Side-chain replacements in a minibinder against TsaE

The target was the tRNA threonylcarbamoyladenosine biosynthesis protein TsaE from Marinococcus, with this sequence: MTEWVIDTSSPGETAAWGELLGRQAETDEKIWLLGSLGAGKTHFAKGFARGLGVTAMVNSPSFTIVKEYEGRLPLFHIDLYRLSEEEAEEIGIEEYFEAGGVSLLEWPIRLEQWPEDRLEVEIQYTGETSRQLTLKAVGERWKEKMKELQNDENARN

The starting binder had this sequence: SERERYVKIGEEFLKWYIKKYKEKGEIENYEELRKAFLKFLKEMGYNNLTEEEIKKILKILKDELGL

The two are predicted to dock like this:
Amino acid sequence: MTEWVIDTSSPGETAAWGELLGRQAETDEKIWLLGSLGAGKTHFAKGFARGLGVTAMVNSPSFTIVKEYEGRLPLFHIDLYRLSEEEAEEIGIEEYFEAGGVSLLEWPIRLEQWPEDRLEVEIQYTGETSRQLTLKAVGERWKEKMKELQNDENARN
Amino acid sequence: SERERYVKIGEEFLKWYIKKYKEKGEIENYEELRKAFLKFLKEMGYNNLTEEEIKKILKILKDELGL
Repeated sequence: MTEWVIDTSSPGETAAWGELLGRQAETDEKIWLLGSLGAGKTHFAKGFARGLGVTAMVNSPSFTIVKEYEGRLPLFHIDLYRLSEEEAEEIGIEEYFEAGGVSLLEWPIRLEQWPEDRLEVEIQYTGETSRQLTLKAVGERWKEKMKELQNDENARN
Repeated sequence: SERERYVKIGEEFLKWYIKKYKEKGEIENYEELRKAFLKFLKEMGYNNLTEEEIKKILKILKDELGL
């Protein structure tokens, strides 16, 4: 199966999964964060940033579109929520994809199927403190990386 | 569901806020969020929300914004 389904029971656990991915992050990785309002995207993003060694306060870029942080790699936290389709095309966010950092994209509906090499992290509400994370690898490199992550997690249990 | 209703109201708030303050607005802390949300409720005529419902919607927004 090309998907990895993970249940979490707290915001801290959701953030811990983000942290795992941040510790393993490589240059020019792109990650889509999907989920309804308040589902946990920013909790995941805070964890991811922590895994990268970012020490600054990480908040949602809902109003600023892009926030940049310095960790082991540059982190580009991008939110397309406020943009029209035309505005999304005009901002040139693709320049971040090859800037040697890692991109976390919230509300990527403006992008259709691009970029072709990405991880999709969908966070679904399942209870007041519980969530279900669905990780879907798109592209061969992410498919291989996800297999390795799954094997490592299984070996630790 | 009740959460779906609260999410919809939260989405309406964010659309209202962005439209009203689109060039300079950013909510930097919970108190700013709370004040803006209460103003939204008055302007849009949400008269039937209890204090507990308001708190639940604010928590959804707080979590989304990372405040």

All structures and binding effects here were computed rather than measured, and they may be mistaken.

The first variant carried L14P+K22N, and its hold on the target was predicted to loosen greatly against the starting design, our first incumbent. In the binder's first helix, Leu14 had rested against the target's Leu37 and Phe63, while the backbone of Lys22 had hydrogen-bonded to target Arg82. Afterward, the binder could not be placed reliably. Proline tends to break helices, making it the natural suspect, though the replacements were not separated.

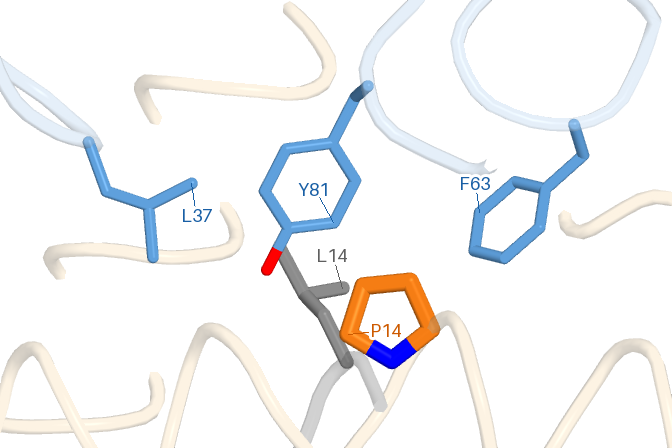
L14P is shown near target Leu37, Phe63 and Tyr81, with the old side chain gray, the new one orange and the target's residues blue. These views use one predicted model apiece and draw its polar contacts as dashes; the text counts only contacts that most of the models share.

It seemed that L61M+E64H, in the third helix, left predicted affinity about where it was. The binder's Met61 reached target Leu37 better than leucine had. Its His64 gained a hydrogen bond to target Ser62, but gave up glutamate's salt bridge to Lys41 and hydrogen bonds to Gly38 and Trp107. It also removed a negative charge near the target's Asp79 and Glu106, so gains and losses may have cancelled. The incumbent stayed.

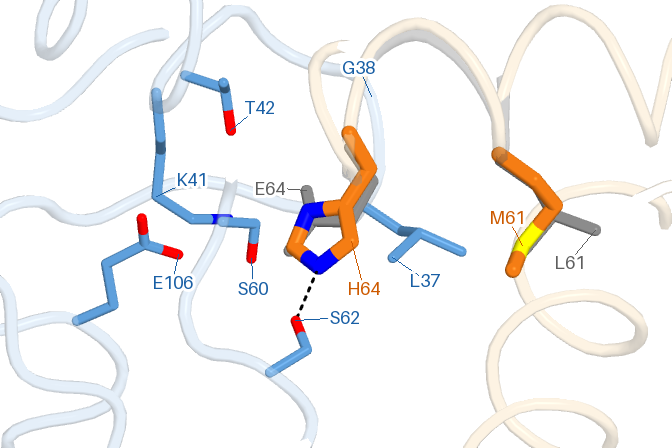
E64H and L61M are shown with target residues including Leu37, Lys41 and Ser62.

Modelled binding strength for E11V+Y17I came out lower than for the incumbent. In the first helix, position 11 still only grazed the target's Leu37 and Tyr81, and position 17 still met Phe63, now joined by binder Tyr21. Elsewhere, hydrogen bonds to target Gly38 and Arg82 disappeared. Both new side chains branch close to the backbone, which may have unsettled the helix, but their own contacts did not explain the loss.

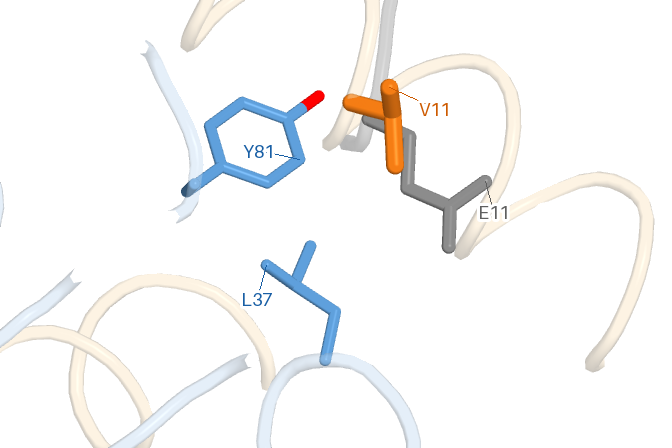
E11V is shown beside target Leu37 and Tyr81.

L65F, by prediction, left the binder holding less tightly. At the end of the third helix, Leu65 had touched target Phe63 and shared a backbone hydrogen bond with target Ser60. Phenylalanine kept the first contact and lost the second, while binder Glu26 traded its salt bridge with target Lys67 for contacts with Pro61 and Ser62. The larger ring perhaps nudged this end of the binder out of position.

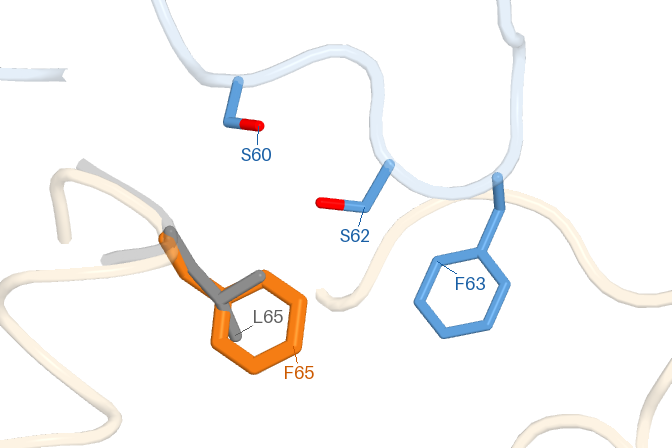
L65F is shown with target Ser60, Ser62 and Phe63.

With L14R+K15D in the first helix, the binder's hold was expected to tighten. Arg14 kept leucine's contact with target Leu37 and exchanged Phe63 for Tyr81 and Trp107. Binder Asp15 lay against target Tyr81 and hydrogen-bonded to it, where lysine had hardly reached. A carboxylate is a good partner for a tyrosine hydroxyl, and the closer engagement may have outweighed hydrogen bonds lost elsewhere to target Leu37 and Trp107. Both replacements entered the incumbent.

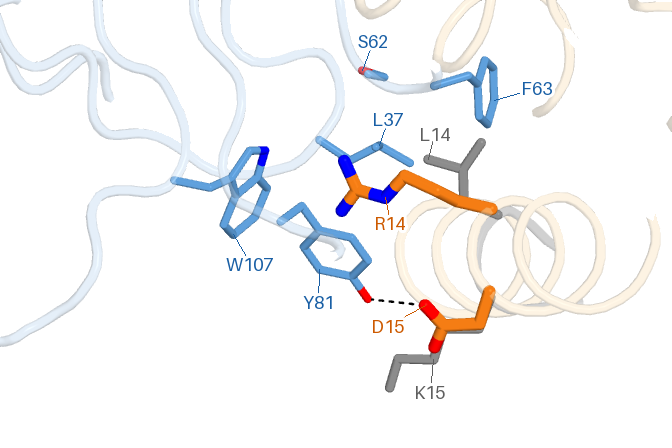
L14R and K15D are shown with target residues including Leu37, Tyr81 and Trp107.

E11L+R14I appeared to leave computed affinity about unchanged, and it was not kept. Binder Leu11 added target Tyr81 to glutamate's contact with Leu37, while Ile14 touched both but lost arginine's reach to Trp107. Binder Arg3 regained its hydrogen bond to the Leu37 backbone. This patch evidently could accommodate nonpolar side chains about as well as the charged pair.

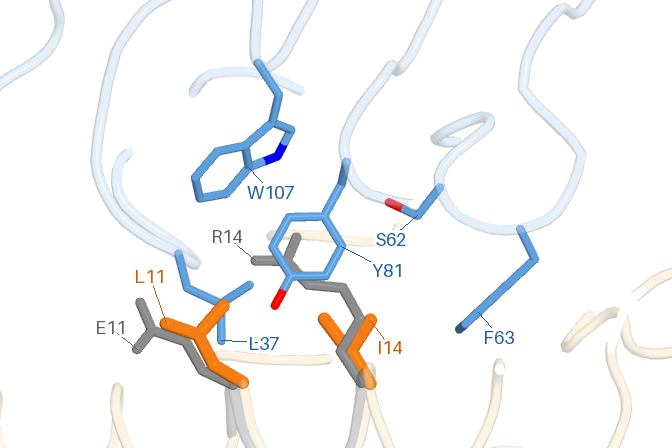
R14I and E11L are shown near target Leu37, Phe63, Tyr81 and Trp107.

Predicted binding strength for E11Y+I18Y seemed roughly level with the incumbent, which stayed. Binder Tyr11 retained contact with target Leu37, hydrogen-bonded to its backbone and reached Tyr81. Farther along the helix, Ile18 had touched the target's Phe63, Tyr81 and Arg82, whereas Tyr18 engaged only Arg82, albeit with a hydrogen bond. Binder Lys22 lost its own bond to that arginine. A gain at one position may have masked a loss at the other.

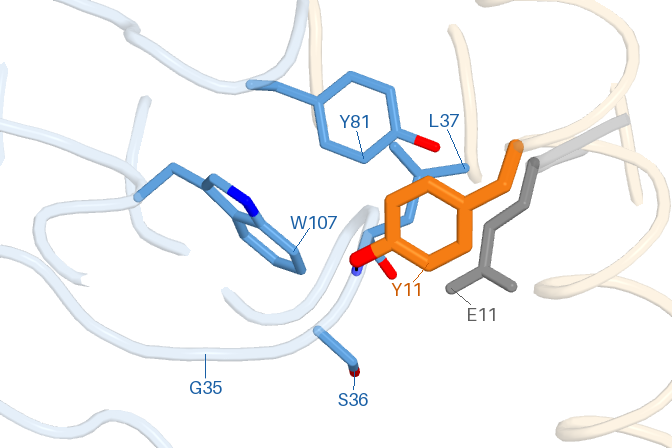
E11Y is shown with target Gly35, Ser36, Leu37, Tyr81 and Trp107.

In the prediction, E23D+L61K left the binder holding far less tightly. Binder Glu23, in the first helix, had merely brushed target Arg82, while Leu61 in this incumbent sat against target Leu37. No trustworthy arrangement of the complex emerged for the variant. Putting a charge into a nonpolar contact seemed the likelier cause, although the binder's own fold could also have suffered.

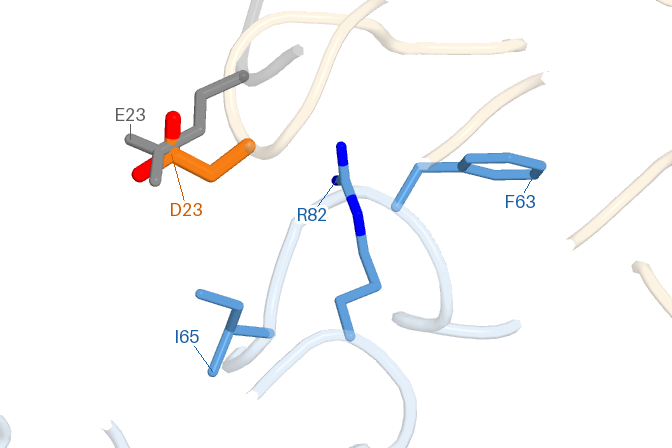
E23D is shown with target Phe63, Ile65 and Arg82.

Once E11W was present, the modelled hold loosened. Where glutamate had touched target Leu37, tryptophan also reached Tyr81 and Trp107. The binder even gained a hydrogen bond from Arg3 to target Leu37 and a salt bridge from Arg14 to target Asp79. The contacts did not explain this result, a reminder that touching more of a target need not help.

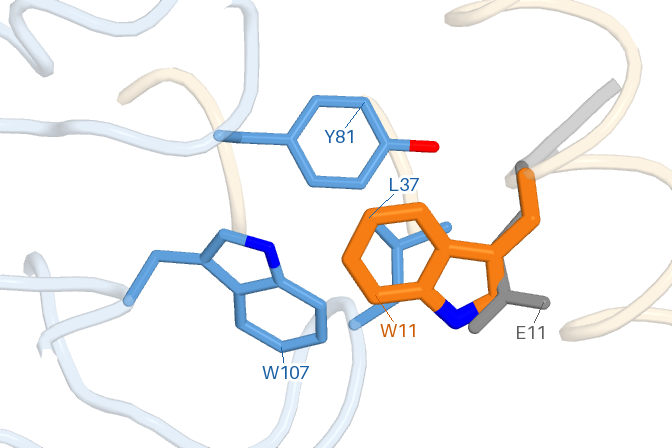
E11W is shown beside target Leu37, Tyr81 and Trp107.

L67S, at the binder's tail, seemed to leave predicted affinity far lower. Leucine had only skimmed target Asn59, serine only skimmed target Lys46, and binder Glu64 gained a hydrogen bond to target Ser62. Nothing there accounted for so large a drop. Possibly the leucine had helped to steady the binder itself, a job that a small polar side chain would do poorly.

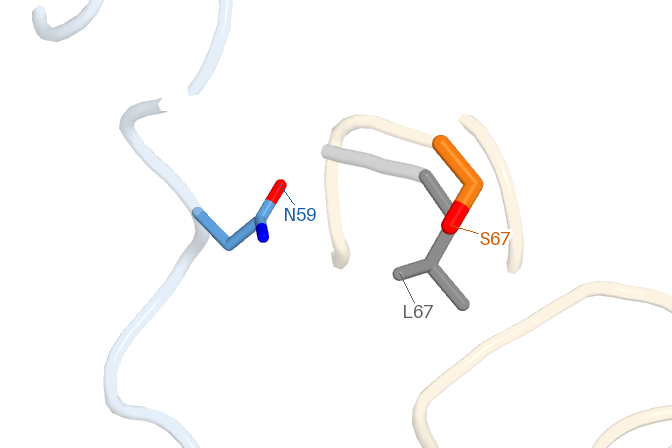
L67S is shown near target Asn59.

Computed binding strength for R14L looked about level with the incumbent. The restored leucine touched target Leu37 and Tyr81 but not Trp107, which regained its hydrogen bond with binder Glu64. Binder Asp15 lost some contact with Tyr81 but kept its hydrogen bond. Since this variant differed from the start only by K15D, it suggested that aspartate had supplied much of the earlier gain. The incumbent retained Arg14.

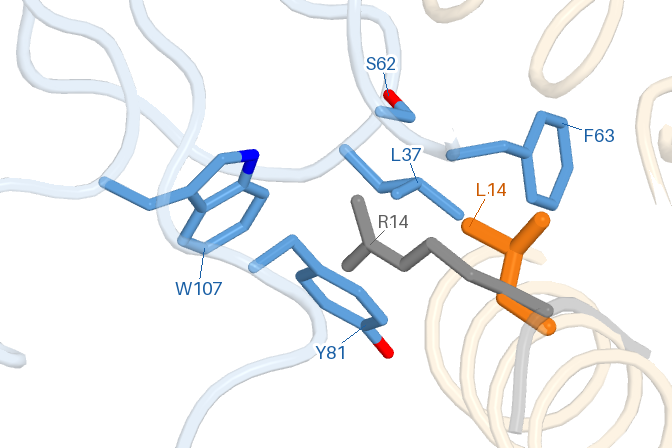
R14L is shown with target residues including Leu37, Tyr81 and Trp107.

K22I probably left the binder holding more tightly, according to the prediction. Late in the first helix, Lys22 had made a backbone hydrogen bond to target Arg82, yet isoleucine made no lasting contact with the target at all. The contacts therefore offered no explanation, and an effect on the binder's own shape was only a guess. Ile22 joined Arg14 and Asp15 in the incumbent.

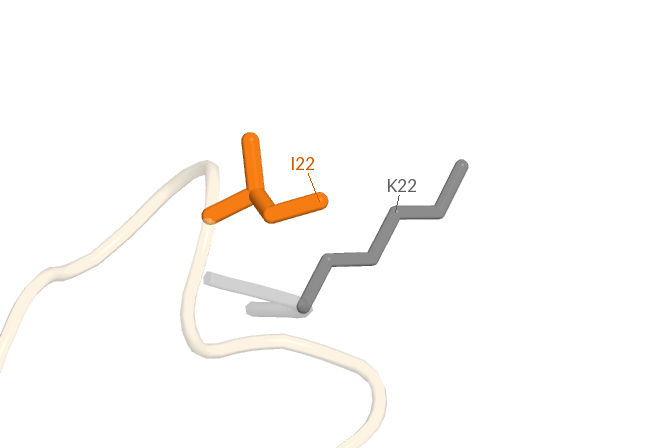
K22I is shown with the old binder laid onto the new pose and no target residue near enough to draw.

With L65S in place, the binder's hold was predicted to slacken. Serine preserved the backbone hydrogen bond to target Ser60 but lost leucine's contact with Phe63. Binder Ile27 also left that ring, and Asp15 lay less closely against target Tyr81. Phenylalanine had earlier kept the ring contact and lost the bond, so leucine's merit may have been a size and shape that allowed both.

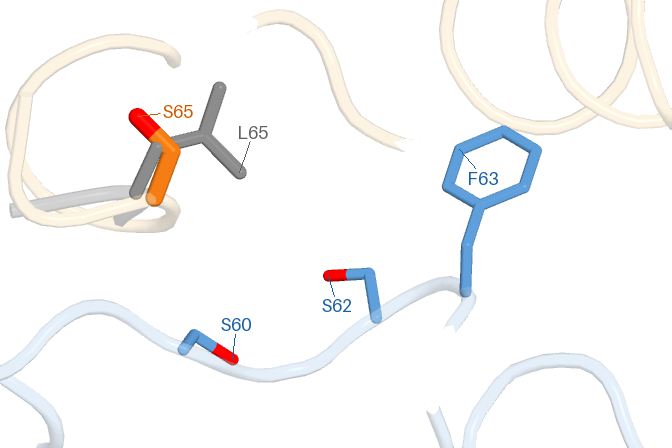
L65S is shown beside target Ser60, Ser62 and Phe63.

It appeared that R14W+D63Y left modelled affinity much lower. Binder Arg14 had by now been resting only on target Tyr81, and tryptophan added Ser62 and Phe63. In the third helix, Asp63 had scarcely met the target's Thr42 and His43, whereas tyrosine spread across Pro11, Gly38, Ala39, Gly40 and His43. Meanwhile, binder Leu65 lost its bond to target Ser60, and binder Ile27 lost Phe63. The added bulk may have displaced established contacts, though neither replacement could be blamed alone.

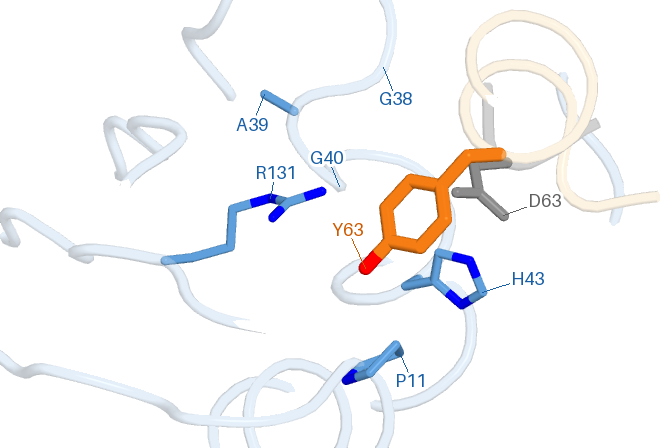
D63Y is shown with target Pro11, Gly38, Ala39, Gly40, His43 and Arg131.

Expected binding strength for Y21E+L65Y fell below the incumbent's. Tyr21, in the binder's first helix, had leaned on target Phe63, and glutamate found no stable partner. Binder Tyr65 kept leucine's contacts with target Ser60 and Phe63 and added Ser62, but binder Ile18 slipped off Phe63. Thinner nonpolar cover around that ring was a plausible cause.

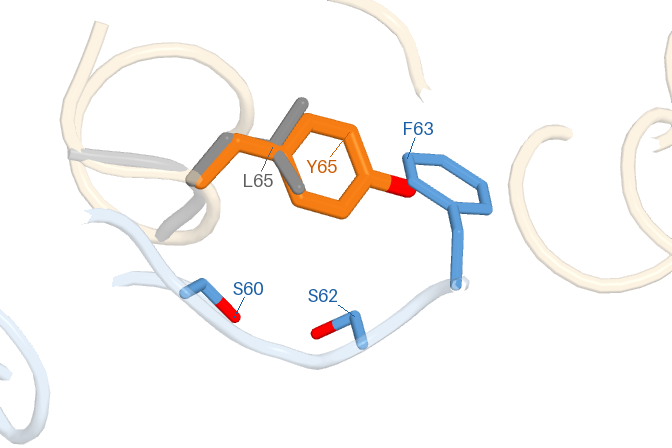
L65Y is shown near target Ser60, Ser62 and Phe63.

Y21Q+I27Y was computed to leave the binder holding far less tightly. Like glutamate, glutamine at binder position 21 lost touch with target Phe63. In the following loop, Tyr27 still met that ring as isoleucine had, while binder Asp15 drew back from target Tyr81. This again hinted that Tyr21 mattered, though crowding from the larger loop residue could also have contributed.

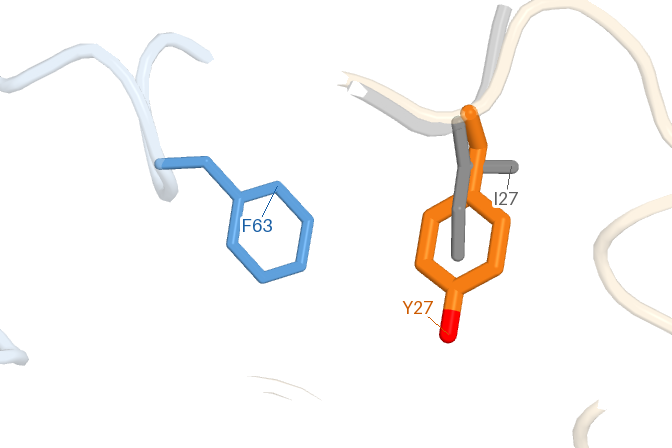
I27Y is shown beside target Phe63.

Given E11Y alone, the binder's hold was predicted to tighten, and the replacement was carried forward. Glutamate had simply touched target Leu37. Tyrosine kept that contact, hydrogen-bonded to the Leu37 backbone and reached target Tyr81, while binder Arg3 recovered its own bond to Leu37. A ring tipped with a hydroxyl seemed to suit this spot, since valine, leucine and tryptophan had made no such bond. I18Y may thus have hidden the benefit earlier, although that variant also lacked Ile22.

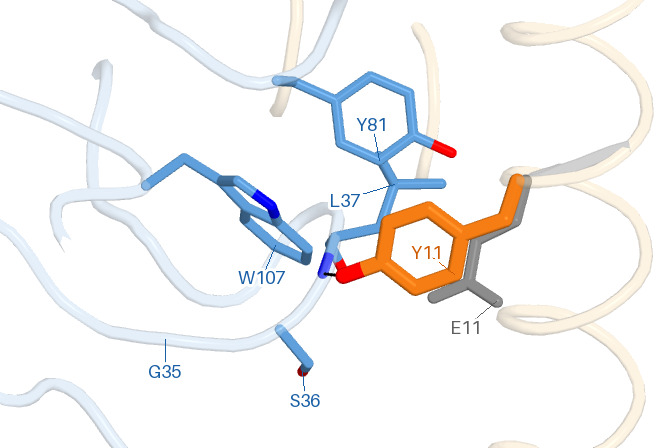
E11Y is shown among target Gly35, Ser36, Leu37, Tyr81 and Trp107.

I18A+L65H seemed to leave predicted affinity far lower. Binder Ala18 kept target Phe63 but lost isoleucine's contacts with Tyr81 and Arg82. Binder His65 also kept Phe63, but lost the backbone bond to Ser60. In addition, binder Tyr21 left Phe63, and Glu26 lost its salt bridge to target Lys67. Shrinking one nonpolar side chain and making another polar probably disturbed the whole patch.

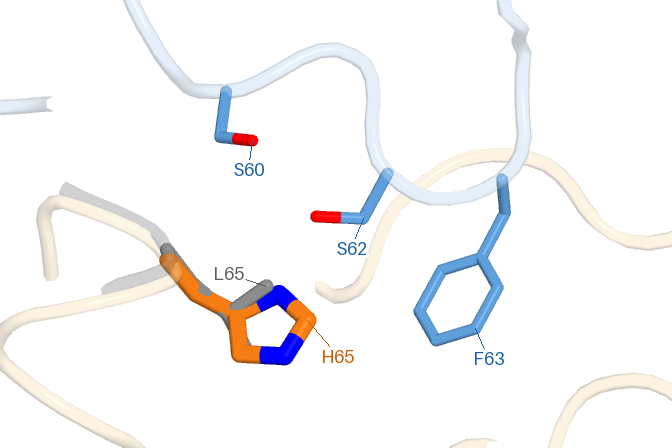
L65H is shown with target Ser60, Ser62 and Phe63.

The best design overall carried E11Y+R14 and Asp15 from L14R+K15D, together with K22I. It had a confidently modelled interface and was predicted to bind far better than the start. Its sequence was: SERERYVKIGYEFRDWYIKKYIEKGEIENYEELRKAFLKFLKEMGYNNLTEEEIKKILKILKDELGL

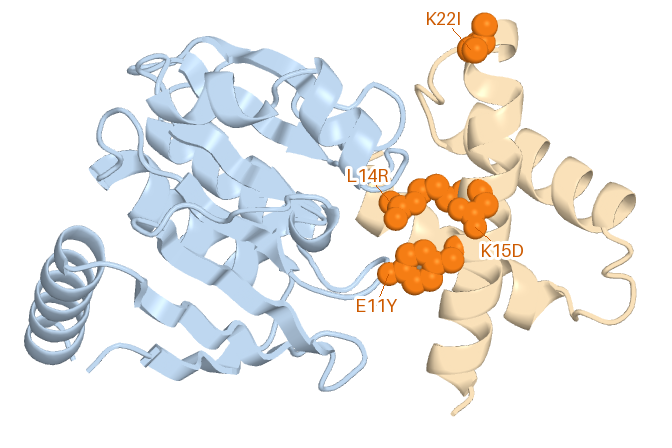
The whole final complex is shown with the target pale blue, the binder pale orange and the side chains that differ from the start as orange spheres.

So what did this target want? The predictions favored nonpolar cover for its Phe63, supplied by the binder's Tyr17, Ile18, Tyr21, Ile27 and Leu65, with leucine also preserving the backbone bond to target Ser60. Around the target's Leu37 and Tyr81, they favored close contact combined with hydrogen bonds, from tyrosine at binder position 11 and aspartate at 15. Binder position 14 tolerated arginine, leucine or isoleucine, with arginine finally bridging to target Asp79, and isoleucine was preferred to lysine at 22 for reasons unseen. The binder's Arg3 bonded to the target backbone at Leu37 and Gly38, and its Ile60 touched Leu37, though neither was varied. Its Glu64 paired with target Lys41 but appeared replaceable.

The predictions disfavored tryptophan at binder position 11, serine or phenylalanine at 65, and serine at 67. Less certainly, because these came in pairs, they also argued against proline in the first helix, a charge at 61, removing the ring at 21, shrinking 18, and bulky rings at 14 and 63. Extra contacts alone were a poor guide to predicted binding.